Engineer: The target is a putative bacterial pterin-4-alpha-carbinolamine dehydratase.

Target sequence: MTEEEAHGYLAETPGWTLAEGATGIERKFRFKDFASAMEFVRKVGLLAEREGHHPDIAFGWGYCAVSFHTHKIHGLHENDFIMAAKVDALTE

Starting minibinder: SPADSLVMRMLLALLDVIEADGLRIVKSFASRPDANGEPVQEVEFKDDAPPADQRRFRALLDEALQRVRDEDARIAQ

Predicted structure:
């Protein structure tokens, strides 16, 4: 996927940012405490298992950083943005 | 991928350990596959986490992660 194409998809997922060279997308979610961040991580993990497409995750007190990429193509695929939208829906 | 699923299932098991025994002492956590696809679970403890509590948490974590690996091996049969 080209950087121009990635920007097109990114418009549909506000809040997600592009890694250098359109190699991935990431969003840092904010929470009030560690337990709230953990609850979100659990929801993301269960979603990833259902969908078969898994992010990298880092979390701590008050935050969770979620990133997607498609390793097979060393970059971004439509599925990365589809998953990003599904992850966003978990915050509602 | 099967390797990414293993990493995620290990993360989910780790959350249970943190919730049960780690909330007071864990500062942050990262979960990802390494360059070879092997699960990597990185735990950062708070500065004031007693070493004995850290050792107990790591032992509980290691046990929980081993159960996930054992289950994964059976599924792969």
């Amino acid at each position: 996927m080209t950087e121009e194409e990635a920007h097109g998809y990114l418009a549909e997922t506000p809040g997600w940012t592009l890694a250098e060279g359109a190699t991935g997308i990431e969003r840092k979610f904010r929470f009030k405490d560690f337990a709230s961040a953990m609850e979100f991580v659990r929801k993301v993990g269960l979603l990833a298992e259902r969908e078969g497409h898994h992010p990298d995750i880092a979390f701590g007190w008050g935050y969770c950083a979620v990133s997607f990429h498609t390793h097979k193509i060393h970059g971004l695929h439509e599925n990365d943005f589809i998953m990003a939208a599904k992850v966003d829906a978990l915050t509602e | 991928s099967p390797a990414d699923s293993l990493v995620m299932r290990m993360l989910l098991a780790l959350l249970d350990v943190i919730e049960a025994d780690g909330l007071r002492i864990v500062k942050s956590f990262a979960s990802r596959p390494d360059a070879n696809g092997e699960p990597v679970q990185e735990v950062e403890f708070k500065d004031d986490a007693p070493p004995a509590d850290q050792r107990r948490f790591r032992a509980l974590l290691d046990e929980a992660l081993q159960r996930v690996r054992d289950e994964d091996a059976r599924i792969a049969q």

All structures and binding effects here are computed predictions, not measurements.

What does L15F/I18L in the binder do to complex formation?

Analyst: Complex formation is predicted to be disfavoured. In the binder's first helix, F15 meets the same target residues as leucine did, M38, V41, R42 and F59, but position 18 loses its hold on target F34 and M38. Binder E19 loses its salt bridge to target R42, and binder L11 and S31 lose contact with target I57. The larger ring may push the helix out of place, though this pair cannot separate the swaps.

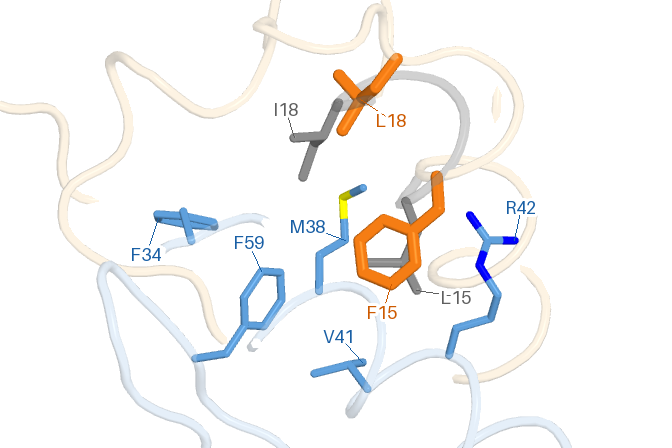
L15F/I18L, with old side chains gray, new ones orange, and target F34, M38, V41, R42 and F59 blue. Only one of the repeated predictions is pictured each time, with dashes for its possible hydrogen bonds; the text counts only contacts that most of the models share.

Engineer: Does L15R bind more tightly or more loosely than the starting design?

Analyst: Far more loosely, by prediction. No reliable bound arrangement emerges, so there are no new contacts to interpret. Arginine would probably bury a charge in the largely hydrophobic patch that leucine fills, beside the target's positive R42.

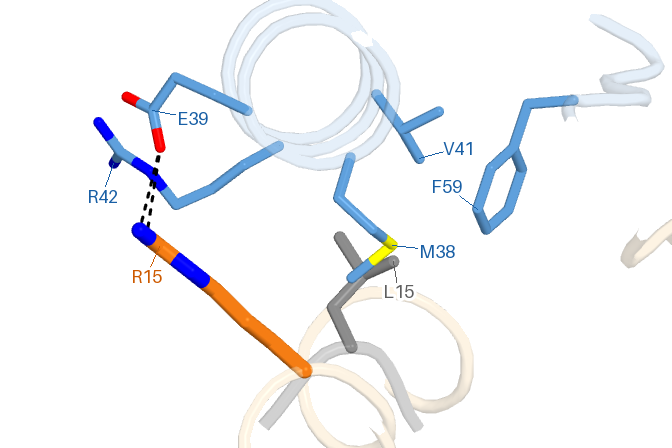
L15R with target M38, E39, V41, R42 and F59.

Engineer: True or false: D4I/K27S boosts affinity.

Analyst: False; predicted affinity goes down. Binder helix position 4 shifts from target H54 to E49. On the binder's first strand, S27 makes a backbone hydrogen bond to target W61, which lysine only grazed. However, binder L11 and R32 lose their packing against target I57 and D56, respectively. The losses may outweigh the new bond.

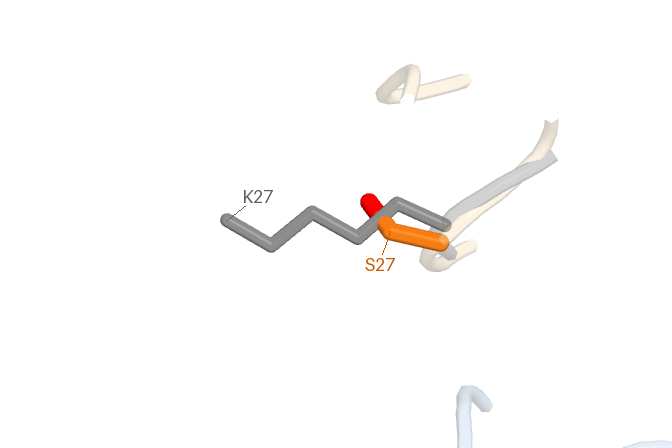
The K27S swap, with no target residue near enough to draw.

Engineer: What affinity change is expected for L11Y/K27V?

Analyst: A predicted decrease. On the binder helix, Y11 keeps leucine's contacts with target V41 and I57, adds F59, and hydrogen bonds to the I57 backbone. Binder V27 gains a backbone bond to target W61. These added contacts do not explain the decline.

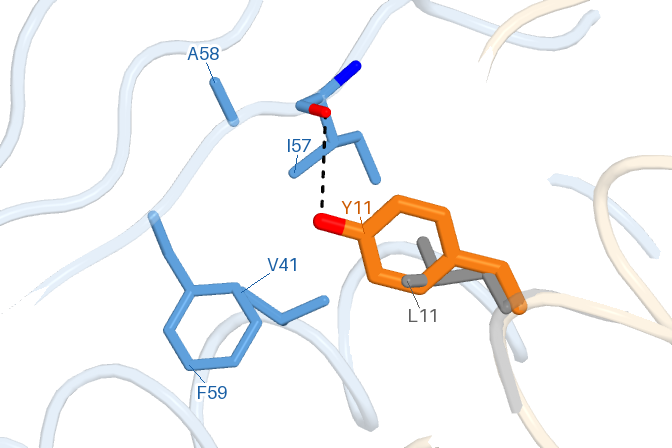
L11Y with target V41, I57, A58 and F59.

Engineer: Does S5A/S31V make the binder stick better?

Analyst: No, modelled binding gets worse. Alanine lacks the hydroxyl through which helix residue S5 bonds to target E49. On the binder strand, V31 loses the backbone hydrogen bond to target I57, although K27 gains one to target W61. Either loss could matter.

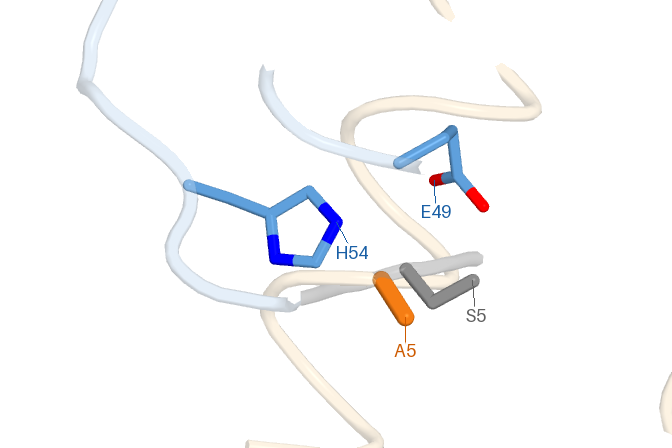
S5A with target E49 and H54.

Engineer: Predict the effect of I18L alone on complex formation.

Analyst: It is predicted to be essentially unaffected. Leucine keeps target M38 and trades F34 for F59, while binder L23 also reaches M38. This tolerance suggests that the trouble with L15F/I18L comes from the phenylalanine, alone or in combination.

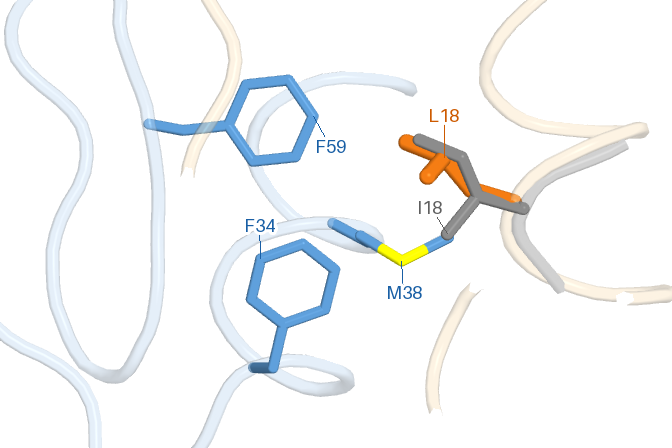
I18L with target F34, M38 and F59.

Engineer: Is binding tighter or looser with I18V?

Analyst: Neither; it is expected to bind about as well. Valine is one carbon smaller but still rests against target F34 and M38. Position 18 seems to accept several branched hydrophobic shapes.

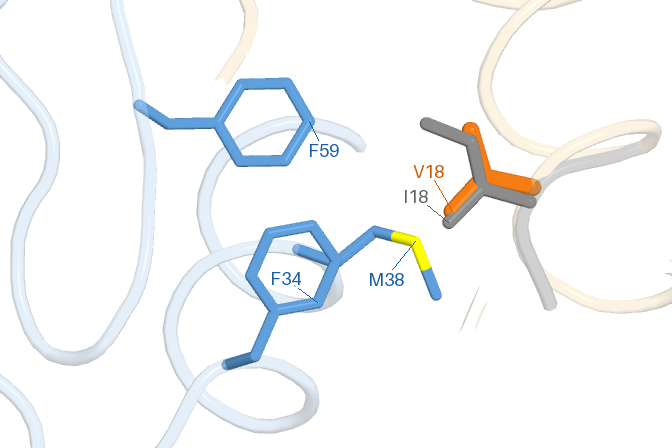
I18V with target F34, M38 and F59.

Engineer: True or false: V26W raises affinity.

Analyst: False; computed affinity stays level. Either residue in this binder loop leans on target F34. Binder I18 gains target F59 and binder F29 gains target F34, while binder L11 and L23 lose target I57 and F34, respectively. The big ring appears merely to redistribute the packing.

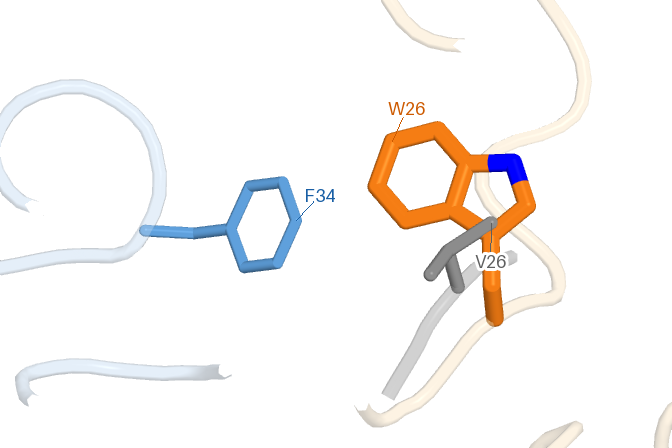
V26W with target F34.

Engineer: How is affinity expected to change with L11F?

Analyst: It is predicted to increase, and this variant replaces the start as the working design. Like leucine, phenylalanine sits against target V41 and I57. Binder V7 now reaches target H54, while binder L15 loses target M38. The ring may fill this hydrophobic spot better. The similar tyrosine fares worse, but it carries a hydroxyl and comes paired with K27V.

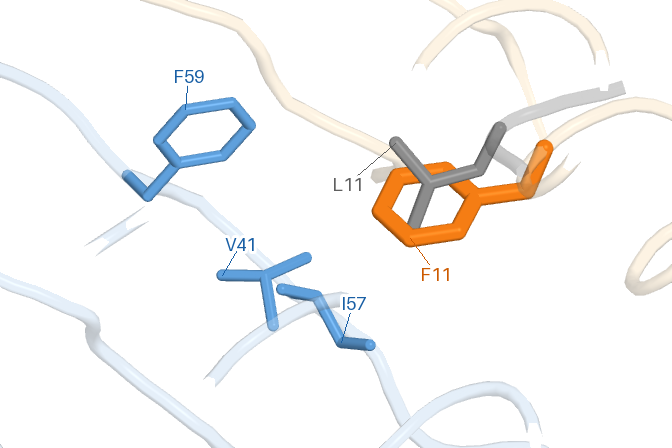
L11F with target V41, I57 and F59.

Engineer: Does adding A30S improve the grip?

Analyst: No, predicted binding stays roughly where it was. Both small side chains on the binder strand lie against target A58, and the hydroxyl gains no hydrogen bond to the target.

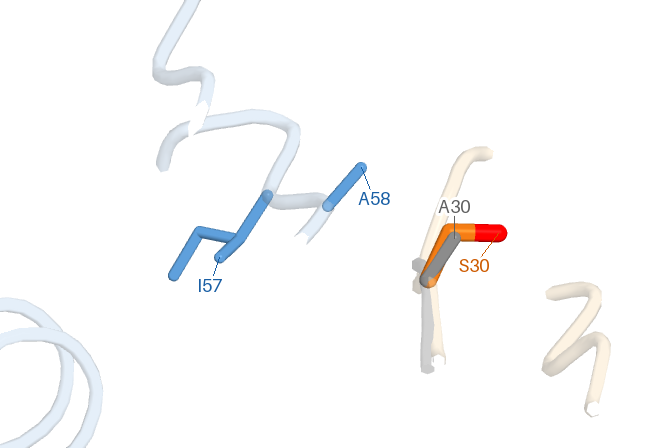
A30S with target I57 and A58.

Engineer: What happens to complex formation with S5G/F29W?

Analyst: It is predicted to be strongly disfavoured. On the binder strand, W29 keeps both the backbone bond and the packing with target F59, but G5 gives up the hydrogen bond to target E49. Glycine may also loosen the helix, and tryptophan may fit less comfortably. Their shares of the loss are unresolved.

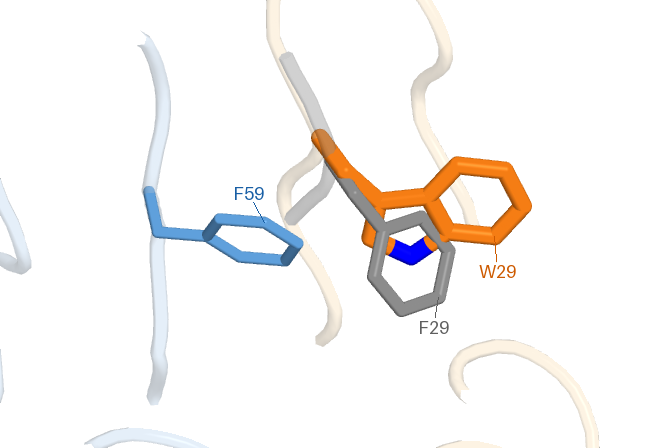
F29W with target F59.

Engineer: Does L12M bind more tightly or more loosely than the working design?

Analyst: About equally, in the predictions. Binder L12 lies against R42, G45 and L46 on the target's helix. Methionine keeps R42 and L46, and its similar hydrophobic bulk apparently suffices.

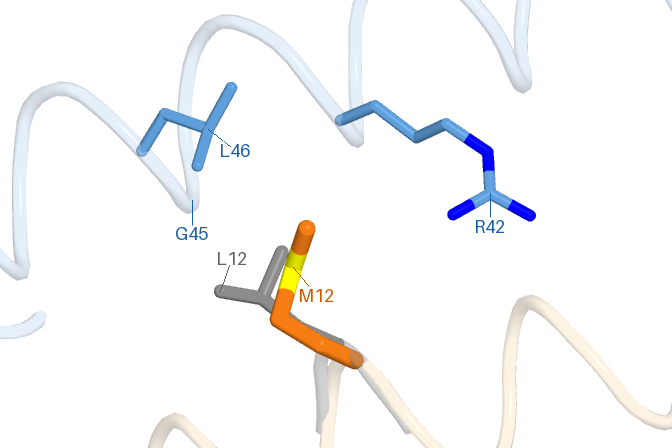
L12M with target R42, G45 and L46.

Engineer: True or false: S28W increases affinity.

Analyst: False; modelled affinity falls. Like serine, tryptophan at this strand position only brushes target F59, G60 and Y63, and binder V7 loses target H54. The extra bulk finds no real packing and may shift how the binder sits.

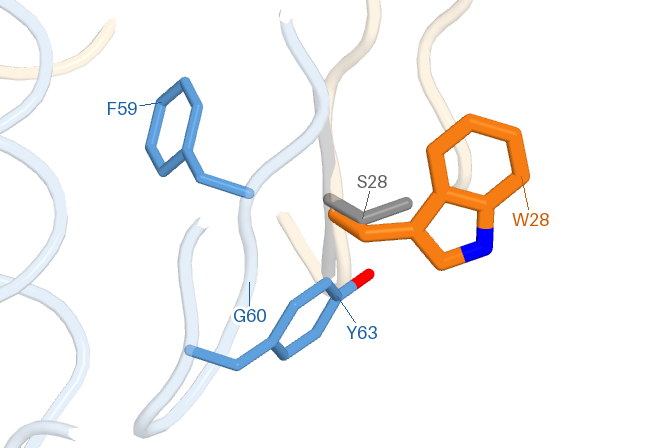
S28W with target F59, G60 and Y63.

Engineer: What is the expected change for V7R?

Analyst: A large increase in predicted affinity, so V7R joins L11F in the working design. Where valine on the binder helix touched target H54, arginine hydrogen bonds to the backbone of P55 in the same loop. Binder M8, F11 and L15 also gain target I57, F59 and M38, respectively. Arginine's long reach and hydrogen bond donors suit a backbone carbonyl, and that anchor may seat the whole helix better.

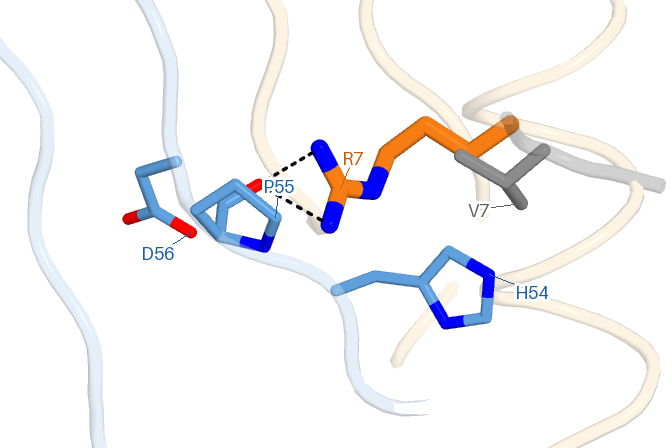
V7R with target H54, P55 and D56.

Engineer: Does F11L/L14A make it stick better?

Analyst: Yes, predicted binding improves, and both swaps enter the working design. The restored L11 keeps target V41 and I57 but loses F59, and binder R9 gains a salt bridge to target E49. Helix position 14 has no lasting target contact before or after, so alanine may act indirectly. Since phenylalanine beats leucine in the earlier background, the reversion cannot be assumed to help; neither swap is isolated here.

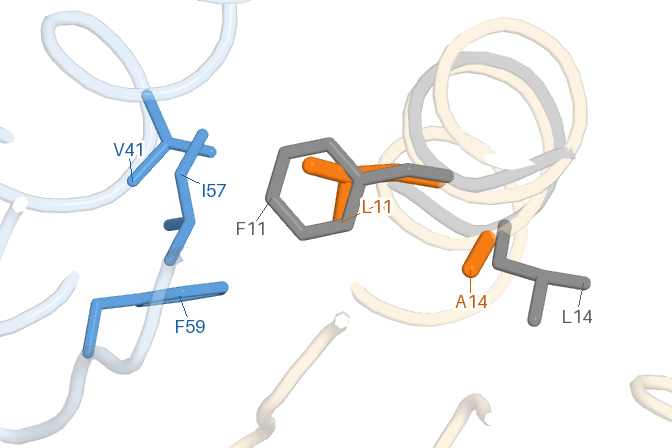
F11L/L14A with target V41, I57 and F59.

Engineer: Predict how L12I affects complex formation.

Analyst: It is expected to stay about the same. Isoleucine keeps target G45 and loses R42. Together with L12M, this suggests some latitude in hydrophobic shape at binder position 12.

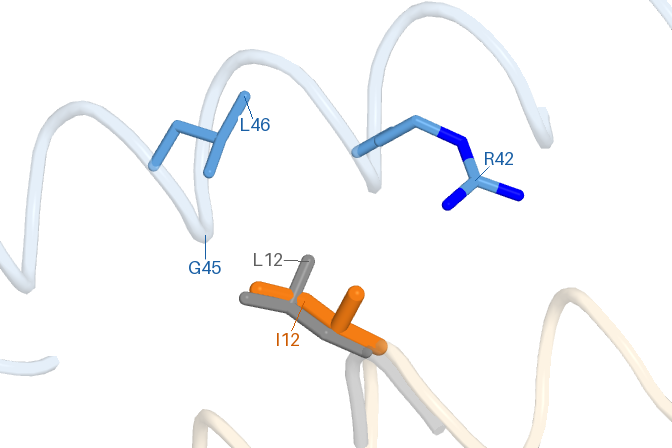
L12I with target R42, G45 and L46.

Engineer: Is S5K tighter or looser than the working design?

Analyst: Looser, by prediction. Lysine loses serine's hydrogen bond and only skims target E49 and H54. Binder R9 loses its salt bridge to E49, and binder M8 loses target G45. Opposite charge alone seems insufficient: the short hydroxyl probably has the geometry E49 needs.

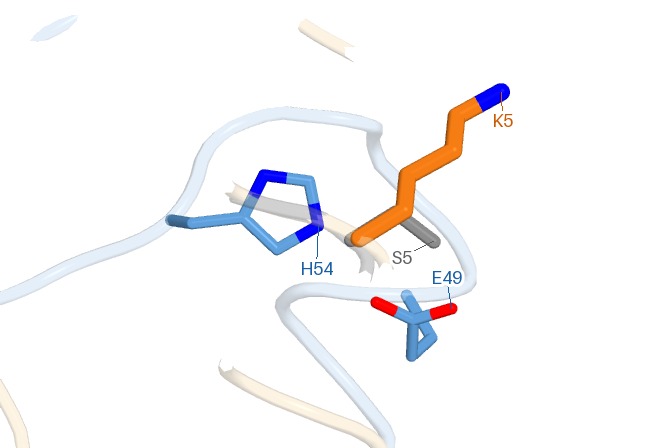
S5K with target E49 and H54.

Engineer: Which design ranks highest overall?

Analyst: The one carrying V7R/L14A, with position 11 back at leucine. It is predicted to bind far better than the start, with a confidently modelled interface.

Final sequence: SPADSLRMRMLLAALDVIEADGLRIVKSFASRPDANGEPVQEVEFKDDAPPADQRRFRALLDEALQRVRDEDARIAQ

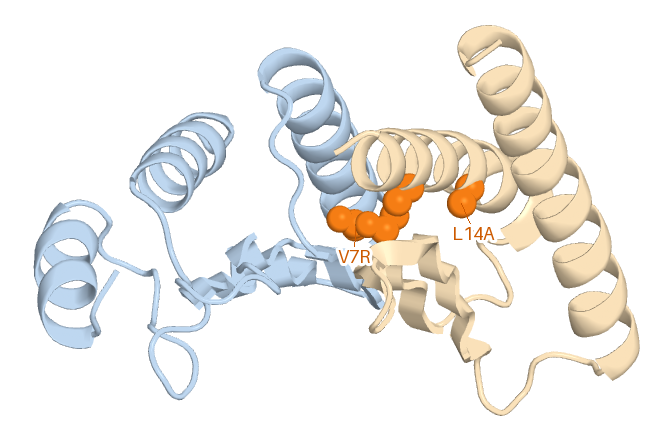
The final complex, with the target pale blue, the binder pale orange, and binder R7 and A14 as orange spheres.

Engineer: What does this target want from a binder?

Analyst: The predictions favour a hydrophobic helix face beside a strand that pairs with the target's own. Binder M8, L11, L12, L15 and I18 cover a surface running from target H54 and I57 across G45 and V41 to M38 and F34, where binder loop residues L23 and V26 join in. Positions 12 and 18 tolerate other medium-sized hydrophobic side chains, position 11 takes leucine or phenylalanine depending on context, and position 15 does best with leucine among those tried. Binder F29 and S31 supply backbone bonds to target F59 and I57.

Around that core, the predictions favour well-placed polar groups: arginine at 7 for the target's P55 backbone, serine at 5 and arginine at 9 for its E49, and acidic residues at 16 and 19 for its R42.

They argue against arginine, and probably phenylalanine, at 15, tryptophan at 28, and giving up serine at 5, since every variant lacking it fares worse. D4I/K27S, L11Y/K27V, S5A/S31V and S5G/F29W are disfavoured as pairs, with no verdict on their individual swaps.